The target is a muconolactone Delta-isomerase family protein from Flammeovirgaceae.

Target sequence: MNYYMVDINLHREQSQNFKELIPKQKSFFHRLMHEGKILDYALSLDKSKIWISFSARSEKEVSDIISKFPLIDFFEVDVHPLAFQNRMNVLIPKVSLN

Starting antibody Fv, with heavy (H:) and light (L:) chains each numbered sequentially and target residues written without a prefix: VH: EVQLVESGGGLVQPGGSLRLSCAASGFDLEYIYIHWVRQAPGKGLEWVASIRSGVGTISYADSVKGRFTISADTSKNTAYLQMNSLRAEDTAVYYCARRQVGEGRHFKYEGALDYWGQGTLVTVSS VL: DIQMTQSPSSLSASVGDRVTITCRASQSISKELAWYQQKPGKAPKLLIYSATSLQSGVPSRFSGSRSGTDFTLTISSLQPEDFATYYCQQSLLNSPWTFGQGTKVEIK

The predicted pose of the binder on its target:
Amino acid sequence: MNYYMVDINLHREQSQNFKELIPKQKSFFHRLMHEGKILDYALSLDKSKIWISFSARSEKEVSDIISKFPLIDFFEVDVHPLAFQNRMNVLIPKVSLN
Amino acid sequence: EVQLVESGGGLVQPGGSLRLSCAASGFDLEYIYIHWVRQAPGKGLEWVASIRSGVGTISYADSVKGRFTISADTSKNTAYLQMNSLRAEDTAVYYCARRQVGEGRHFKYEGALDYWGQGTLVTVSS
Amino acid sequence: DIQMTQSPSSLSASVGDRVTITCRASQSISKELAWYQQKPGKAPKLLIYSATSLQSGVPSRFSGSRSGTDFTLTISSLQPEDFATYYCQQSLLNSPWTFGQGTKVEIK
């Protein structure tokens, strides 16, 4: 497995089309996290940038996934292969049985 | 190699209908924007409609809304333009074209059309 | 809709001339502008995208520039194959795409 840092410049706008695609984009990110393709992502405070850590077999796999993003029209994306990526080992508790 | 081939043009009376096809080869149509652009004889270019299959994003020019329907069949790698209630001002060569997407490590759908078909002529007259 | 006003509508030039074609957008479109070349009986060919970016396979004598809502296509030294009609096109998000009316470049 290889690691990639994906840097997104987000063109935000107030259109209905943009607003309708946000939930679809969030669902797409969450599915990729469940599949282990996205390790985490973050949104800048001014909401103009997104950083995504990918784990993928190849740069082509990353590009193929990005090409399917619902919000791709609002994104300008740069893909950075990483030599390594260190993460804090944190066990996240399972969902409450409540 | 990337190719787009339009078909289905012809002569039709006002109020009639035609269906244009845009057969794509050298790339998969799914998640790619296909646009229709028309050019009346001796005139400039006019954007008509676009579709991104897979996501279902569709847009139309105001001049064709309600009369034209853009669609795609990814299993046939083909986009379509259904033209209803045709008018004389719809007479044009109709091009299909692919929206440019960046390659490699920089990825953006550009606001430009990098591959075009040869065009198909639609003539609307009595 | 965003109007693209292209000028001149036609011009005559000789091989080797520097040719400049302008487009003005009716509102801000950022860098969302493309330039196309079209020869009679042929589909348009993309020259410039994102206002200044040269399309792969297009000769370096073609260049694009932007100043606010004014956009310029320049041919630094006109060649025989450059006699054609040129179109600008804007692609601002969530707006219908629009083209300029075209500029015909003819041999003098």

Every structure and binding effect described here is computed, and none has been measured.

## Variant 1: H:D28 and L:N94

H:D28→E with L:N94→G is a predicted gain for binding, and becomes the working design. Neither acid at H:28 holds a steady contact. L:N94 hydrogen-bonds to E13, S15 and N17, whereas glycine only grazes E13. Meanwhile, H:F107 adds packing against S63 and V79. That may offset the lost bonds, but neither swap can be credited alone.

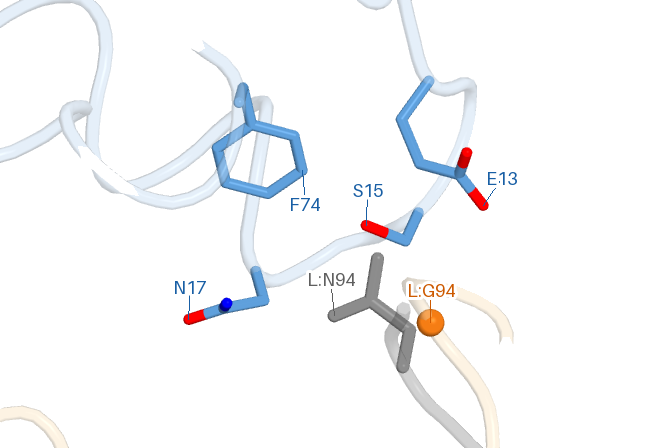
L:N94→G beside E13, S15 and N17, with the old side chain in gray, the new in orange and target residues in blue. Throughout, dashed lines are the polar contacts of just the one model drawn; the text counts only contacts that most of the models share.

## Variant 2: H:Y33 and L:L93

With H:Y33→R and L:L93→G, the binder is predicted to bind far more weakly than the working design. Arginine trades tyrosine's packing against D73 for a salt bridge, while glycine gives up leucine's hold on D73 and F74. The new charge pair seems a poor exchange for the lost packing.

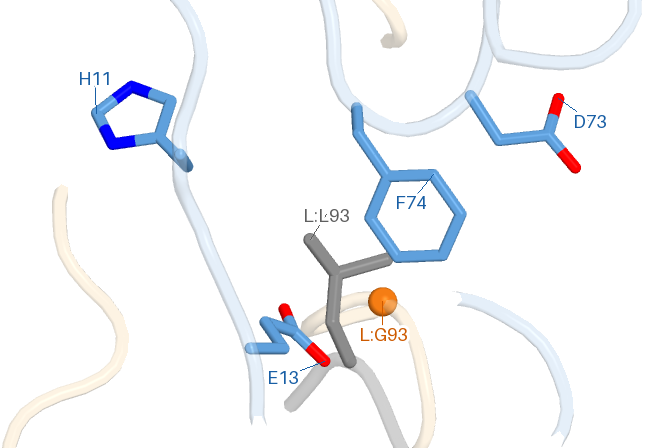
L:L93→G near E13, D73 and F74.

## Variant 3: H:Y33 and L:G94

Predicted affinity after H:Y33→W and L:G94→N stands above that of the working design, so both swaps carry forward. The larger tryptophan ring reaches I72 as well as D73, and the restored asparagine bonds to E13 and N17. Elsewhere, H:Y31 gains F28, and H:R52 and H:H106 add bonds to the target's backbone. Broader packing and recovered hydrogen bonds could both contribute.

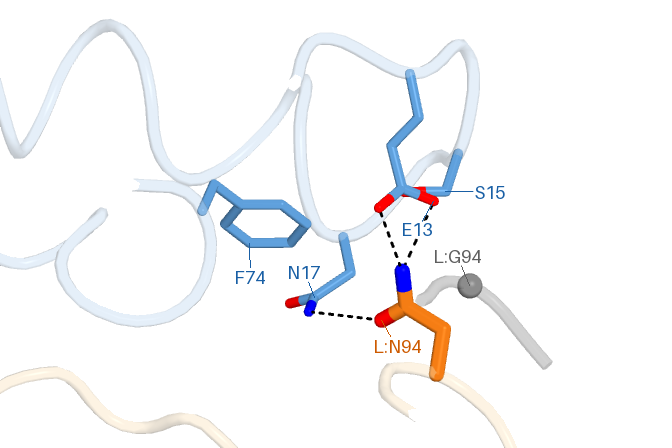
L:G94→N near E13, S15 and N17.

## Variant 4: H:R52 and H:F107

H:R52→H with H:F107→D is a large predicted loss, and the complex cannot be modelled reliably. In the working design, H:R52 bonds to the backbone of S67, F69 and P70, while H:F107 nestles among S63, I66, S67, I72 and V77. Histidine lacks arginine's reach, and aspartate probably suits that largely hydrophobic patch poorly.

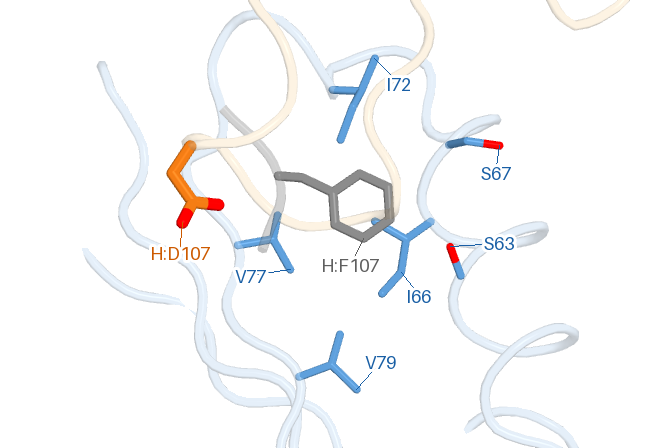
H:F107→D laid onto the earlier design's pose, among S63, I66, S67, I72, V77 and V79.

## Variant 5: H:Y31 and L:L93

Next come H:Y31→W and L:L93→K, which are expected to bind much more weakly than the working design. Tryptophan keeps K68 but loses F28. Lysine retains leucine's contacts with D73 and F74 and adds a bond to the D73 backbone. The missing F28 contact may matter, as may the cost of placing a charge beside F74.

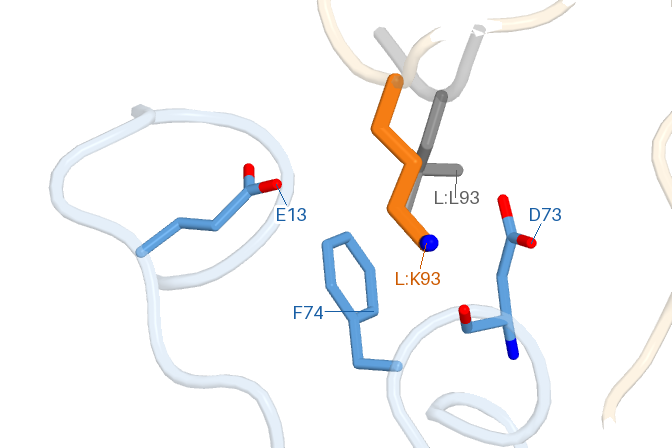
L:L93→K near E13, D73 and F74.

## Variant 6: H:R52 and H:Y109

After H:R52→G and H:Y109→M, modelled affinity sits far below the working design's. Glycine has no side chain to replace arginine's bonds to the target backbone, and methionine lies against I72 where tyrosine lay against D73. Nearby, H:V55 loses its backbone bond to K24 and H:Y31 leaves F28, suggesting that this whole side of the interface loosens.

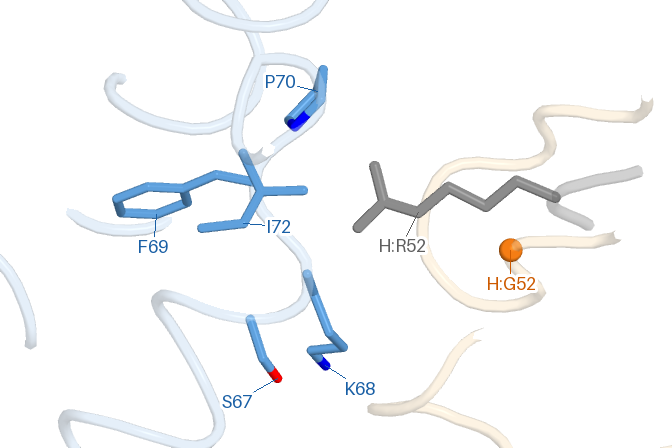
H:R52→G beside S67, K68, F69, P70 and I72.

## Variant 7: H:R52 and L:L93

H:R52→Y with L:L93→F is a heavy loss for predicted binding. The binder shifts on the target. Tyrosine keeps the S67 backbone bond and meets I72, but drops F69 and P70, while phenylalanine leaves D73 and F74 for S15. These rings apparently fit poorly in the original arrangement.

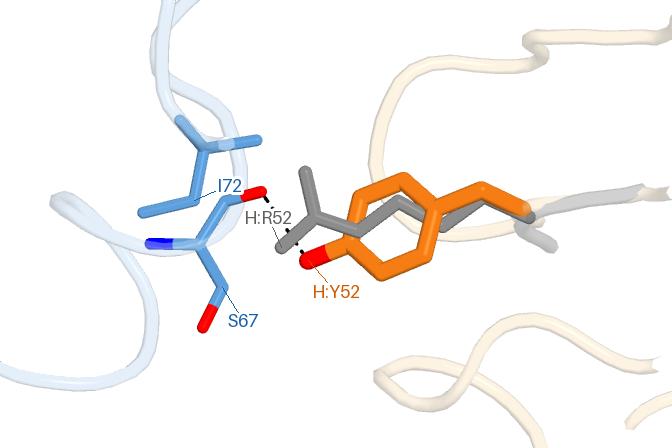
H:R52→Y near S67 and I72, with the old binder laid onto the new pose.

## Variant 8: H:R52 and L:L93

Pairing H:R52→E with L:L93→F gives a binder predicted to bind far more weakly than the working design. No dependable pose emerges, so new contacts are unknown. Arginine donates hydrogen bonds to backbone carbonyls, which a charged glutamate cannot do. That is a plausible cause, though the leucine against F74 is also gone.

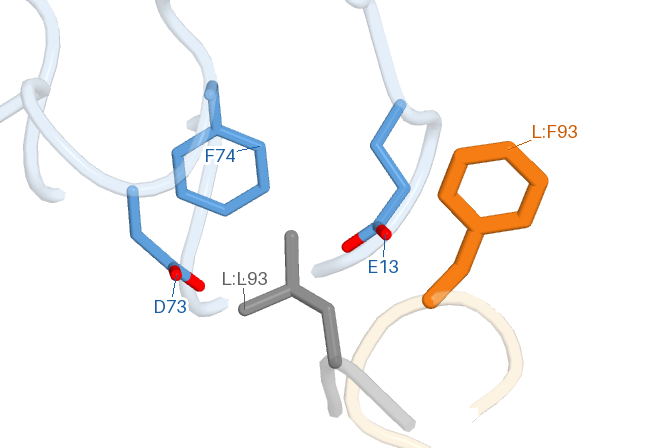
L:L93→F with E13, D73 and F74.

## Variant 9: H:R52 and H:H106

Computed affinity after H:R52→H and H:H106→N falls well below that of the working design, again without a trustworthy pose. The original H:H106 bonds to E76, D78 and the V77 backbone, and the smaller asparagine may not span them. Both variants with histidine at H:52 lack a clear pose, however, so the cost at H:106 is uncertain.

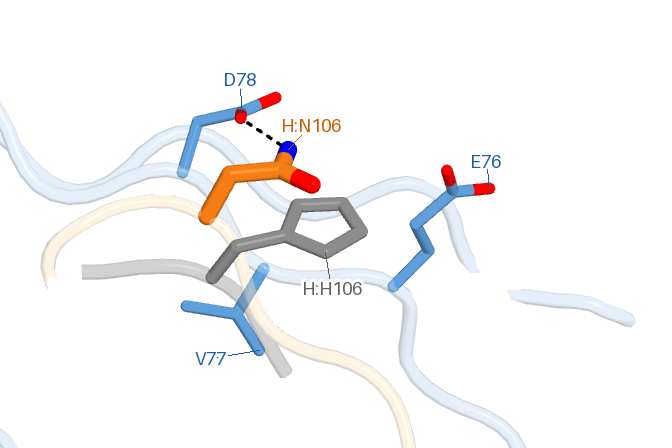
H:H106→N with E76, V77 and D78.

## Variant 10: H:R99 and L:L93

H:R99→H with L:L93→H is a large predicted setback. H:R99 forms a salt bridge with D73, which the shorter, mostly neutral histidine only brushes. At L:93, histidine still rests against D73 and F74, though with a more polar surface. The broken salt bridge is the most visible explanation.

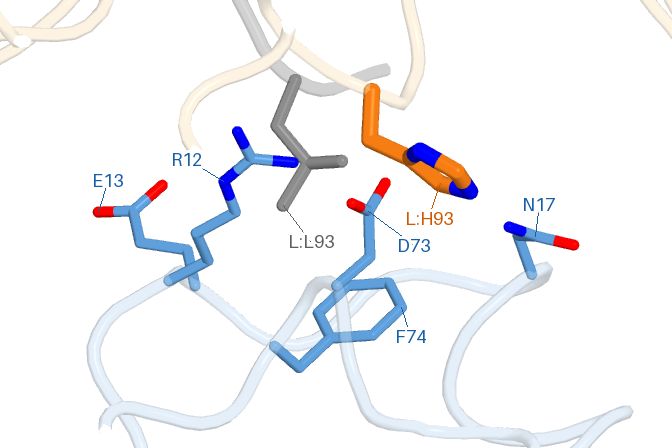
L:L93→H near E13, D73 and F74.

## Variant 11: H:Y31 and H:R99

With H:Y31→F and H:R99→K, the binder is expected to bind much more weakly than the working design. Both swaps are conservative: lysine keeps the D73 salt bridge and phenylalanine keeps K68. Yet the F28 contact disappears, and H:W33 slips off I72. Tyrosine's hydroxyl or arginine's broad, flat tip may help set the precise fit.

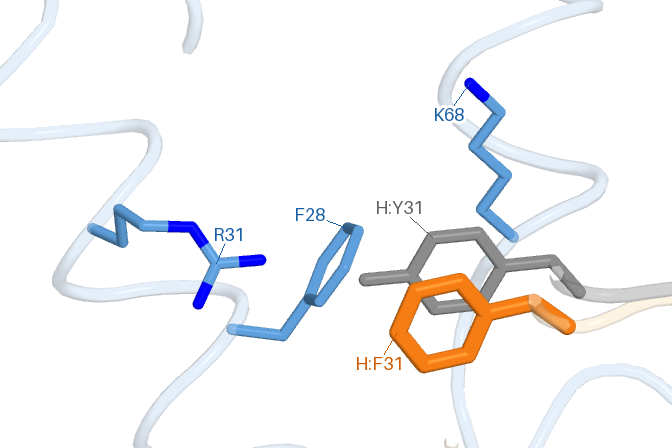
H:Y31→F near F28, R31 and K68.

## Variant 12: H:W33 and H:R99

Predicted affinity after H:W33→Y and H:R99→Q stands far below the working design's. Tyrosine hydrogen-bonds to D73 but gives up tryptophan's packing there and on I72. Glutamine makes no lasting contact. A neutral bond probably cannot replace both the packing and the salt bridge.

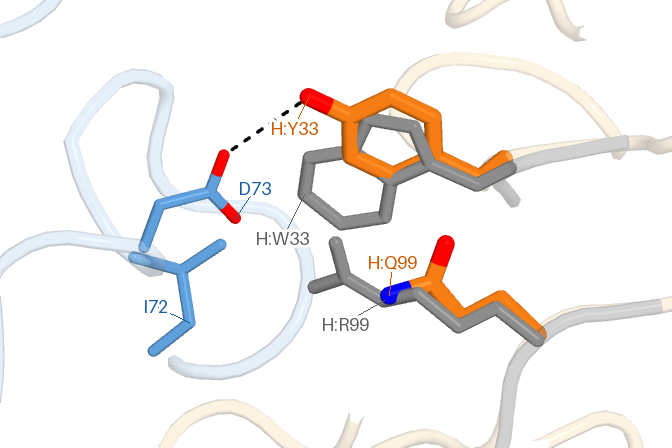
H:W33→Y and H:R99→Q beside I72 and D73.

## Variant 13: H:T57 and H:Y109

H:T57→W with H:Y109→F is a large loss for modelled binding. Threonine only skims N17 and L21, while tryptophan presses against both and reaches F74. Phenylalanine moves from D73 to S67 and I72. At the same time, H:W33 loses its packing and H:Y31 leaves F28, so the new contacts may come at the expense of better ones.

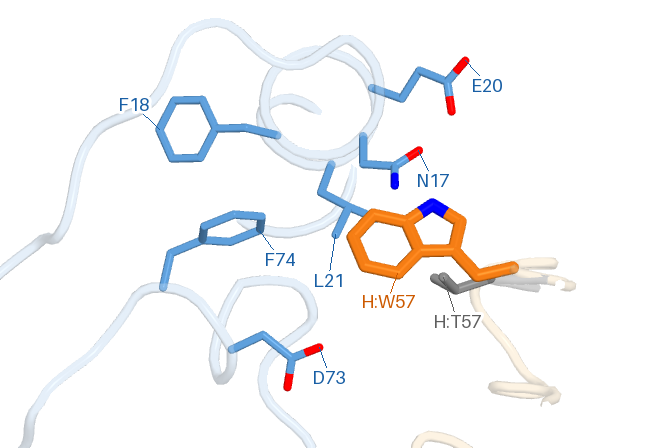
H:T57→W near N17, L21 and F74.

## Variant 14: H:G104 and H:Y109

The combination of H:G104→L and H:Y109→H is predicted to bind far more weakly than the working design. Leucine preserves glycine's backbone bond to S63 and adds contact with E59 and K60. Histidine stays against D73 and gains a hydrogen bond to it. These contacts do not explain the drop, although replacing glycine might strain the loop.

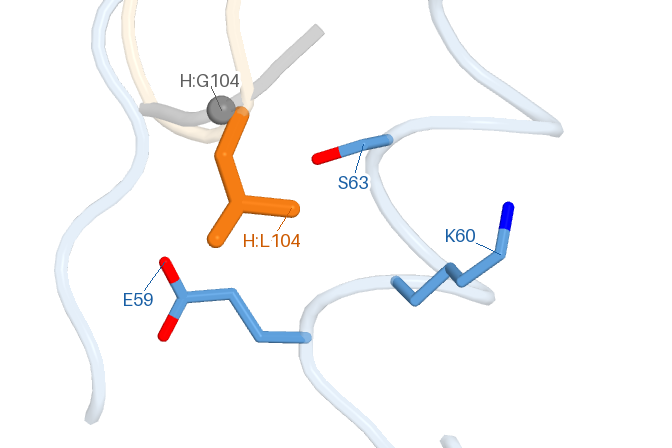
H:G104→L near E59, K60 and S63.

## Variant 15: H:E110 and L:E32

Computed affinity after H:E110→D and L:E32→D stands above that of the working design, and both swaps are kept. Each shortens an acidic side chain by one carbon. Neither position steadily touches the target before or after, so direct contacts offer no explanation. An effect on loop shape is possible.

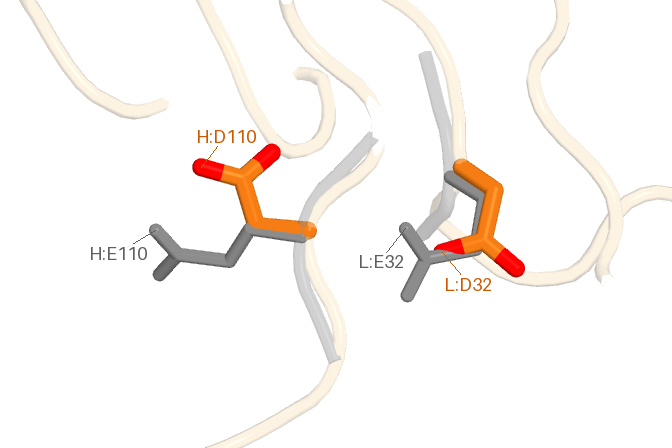
H:E110→D and L:E32→D, with no target residue close enough to draw.

## Variant 16: H:T57 and H:Y109

H:T57→A with H:Y109→F is a large predicted loss. Alanine forfeits threonine's light touch on N17 and L21, and phenylalanine again leaves D73 for I72. H:F107 loses S67 and I72, which a new salt bridge from H:E28 to K68 apparently cannot offset. Both variants with phenylalanine at H:109 fare badly, hinting that tyrosine's hydroxyl helps position the ring.

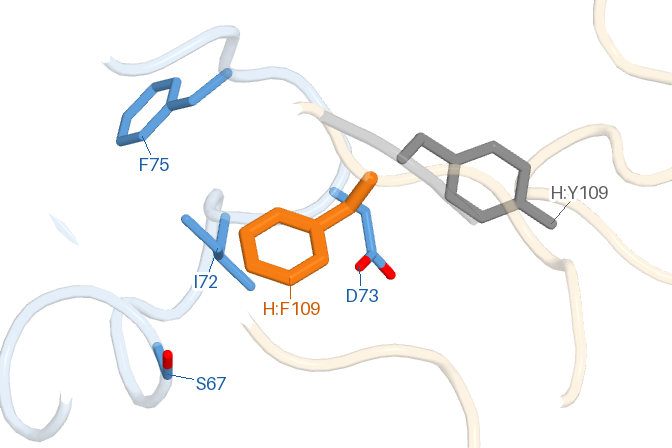
H:Y109→F near S67, I72, D73 and F75.

## Variant 17: H:Y31 and L:L93

With H:Y31→L and L:L93→G, the binder is expected to bind much more weakly than the working design. Leucine at H:31 keeps K68 but misses F28, as tryptophan and phenylalanine did. Glycine at L:93 leaves F74 and scarcely meets D73. H:F107 also loses S63, S67 and I72, suggesting that the disturbance spreads beyond the swapped positions.

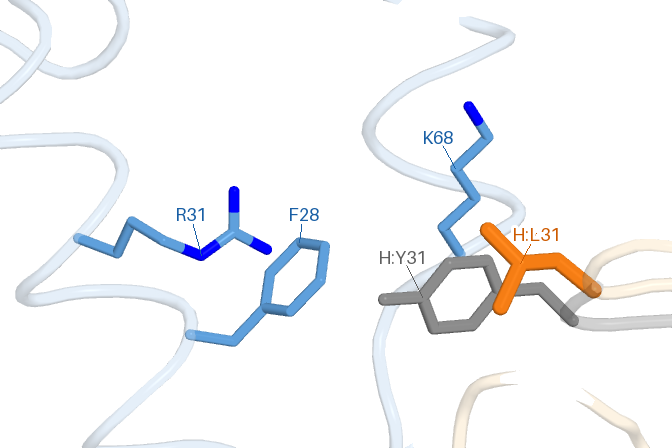
H:Y31→L near F28, R31 and K68.

## What this target wants

The best design is variant 15, which carries H:D28→E, H:Y33→W, H:E110→D and L:E32→D and is predicted to bind far better than the start.

Final sequence: VH: EVQLVESGGGLVQPGGSLRLSCAASGFELEYIWIHWVRQAPGKGLEWVASIRSGVGTISYADSVKGRFTISADTSKNTAYLQMNSLRAEDTAVYYCARRQVGEGRHFKYDGALDYWGQGTLVTVSS VL: DIQMTQSPSSLSASVGDRVTITCRASQSISKDLAWYQQKPGKAPKLLIYSATSLQSGVPSRFSGSRSGTDFTLTISSLQPEDFATYYCQQSLLNSPWTFGQGTKVEIK

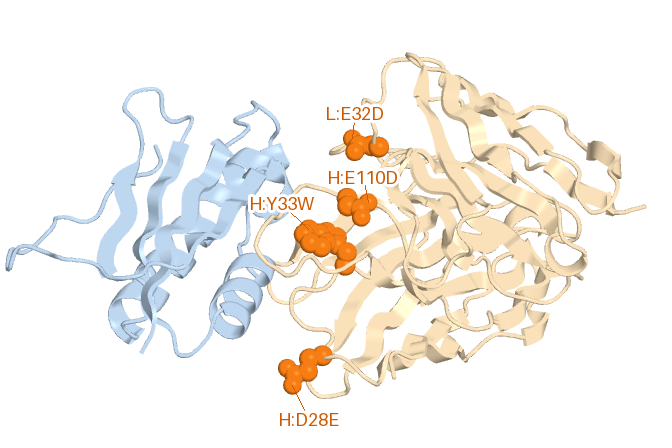
The whole final complex, with the target in pale blue, the binder in pale orange and side chains that differ from the start as orange spheres.

Because every swap came paired with another, preferences at single positions are inferences. The predictions favor arginine at H:52 to reach the backbone of S67, F69 and P70, and arginine at H:99 to pair with D73. They favor leucine at L:93 against D73 and F74, tyrosine at H:31 against F28 and K68, and tyrosine at H:109 against D73. Every variant replacing one of these fares much worse.

The heavy chain's third loop supplies much of the remaining modelled interface. The ring of H:F107 fills the patch around I66, I72 and V77, and H:H106 bonds to E76 and D78. H:R105, never varied, forms a salt bridge with E59. The backbones of H:R105 and H:F107 also pair with the target strand at V79 and V77.

There is more latitude at L:94, where glycine and asparagine each appear in an improved design. Tryptophan at H:33 and small changes to acidic residues outside direct contact also accompany predicted gains. The predictions argue against removing the arginine anchors, putting a charge in place of H:F107 or L:L93, and adding bulk at H:57 or H:104 simply to touch more of the target.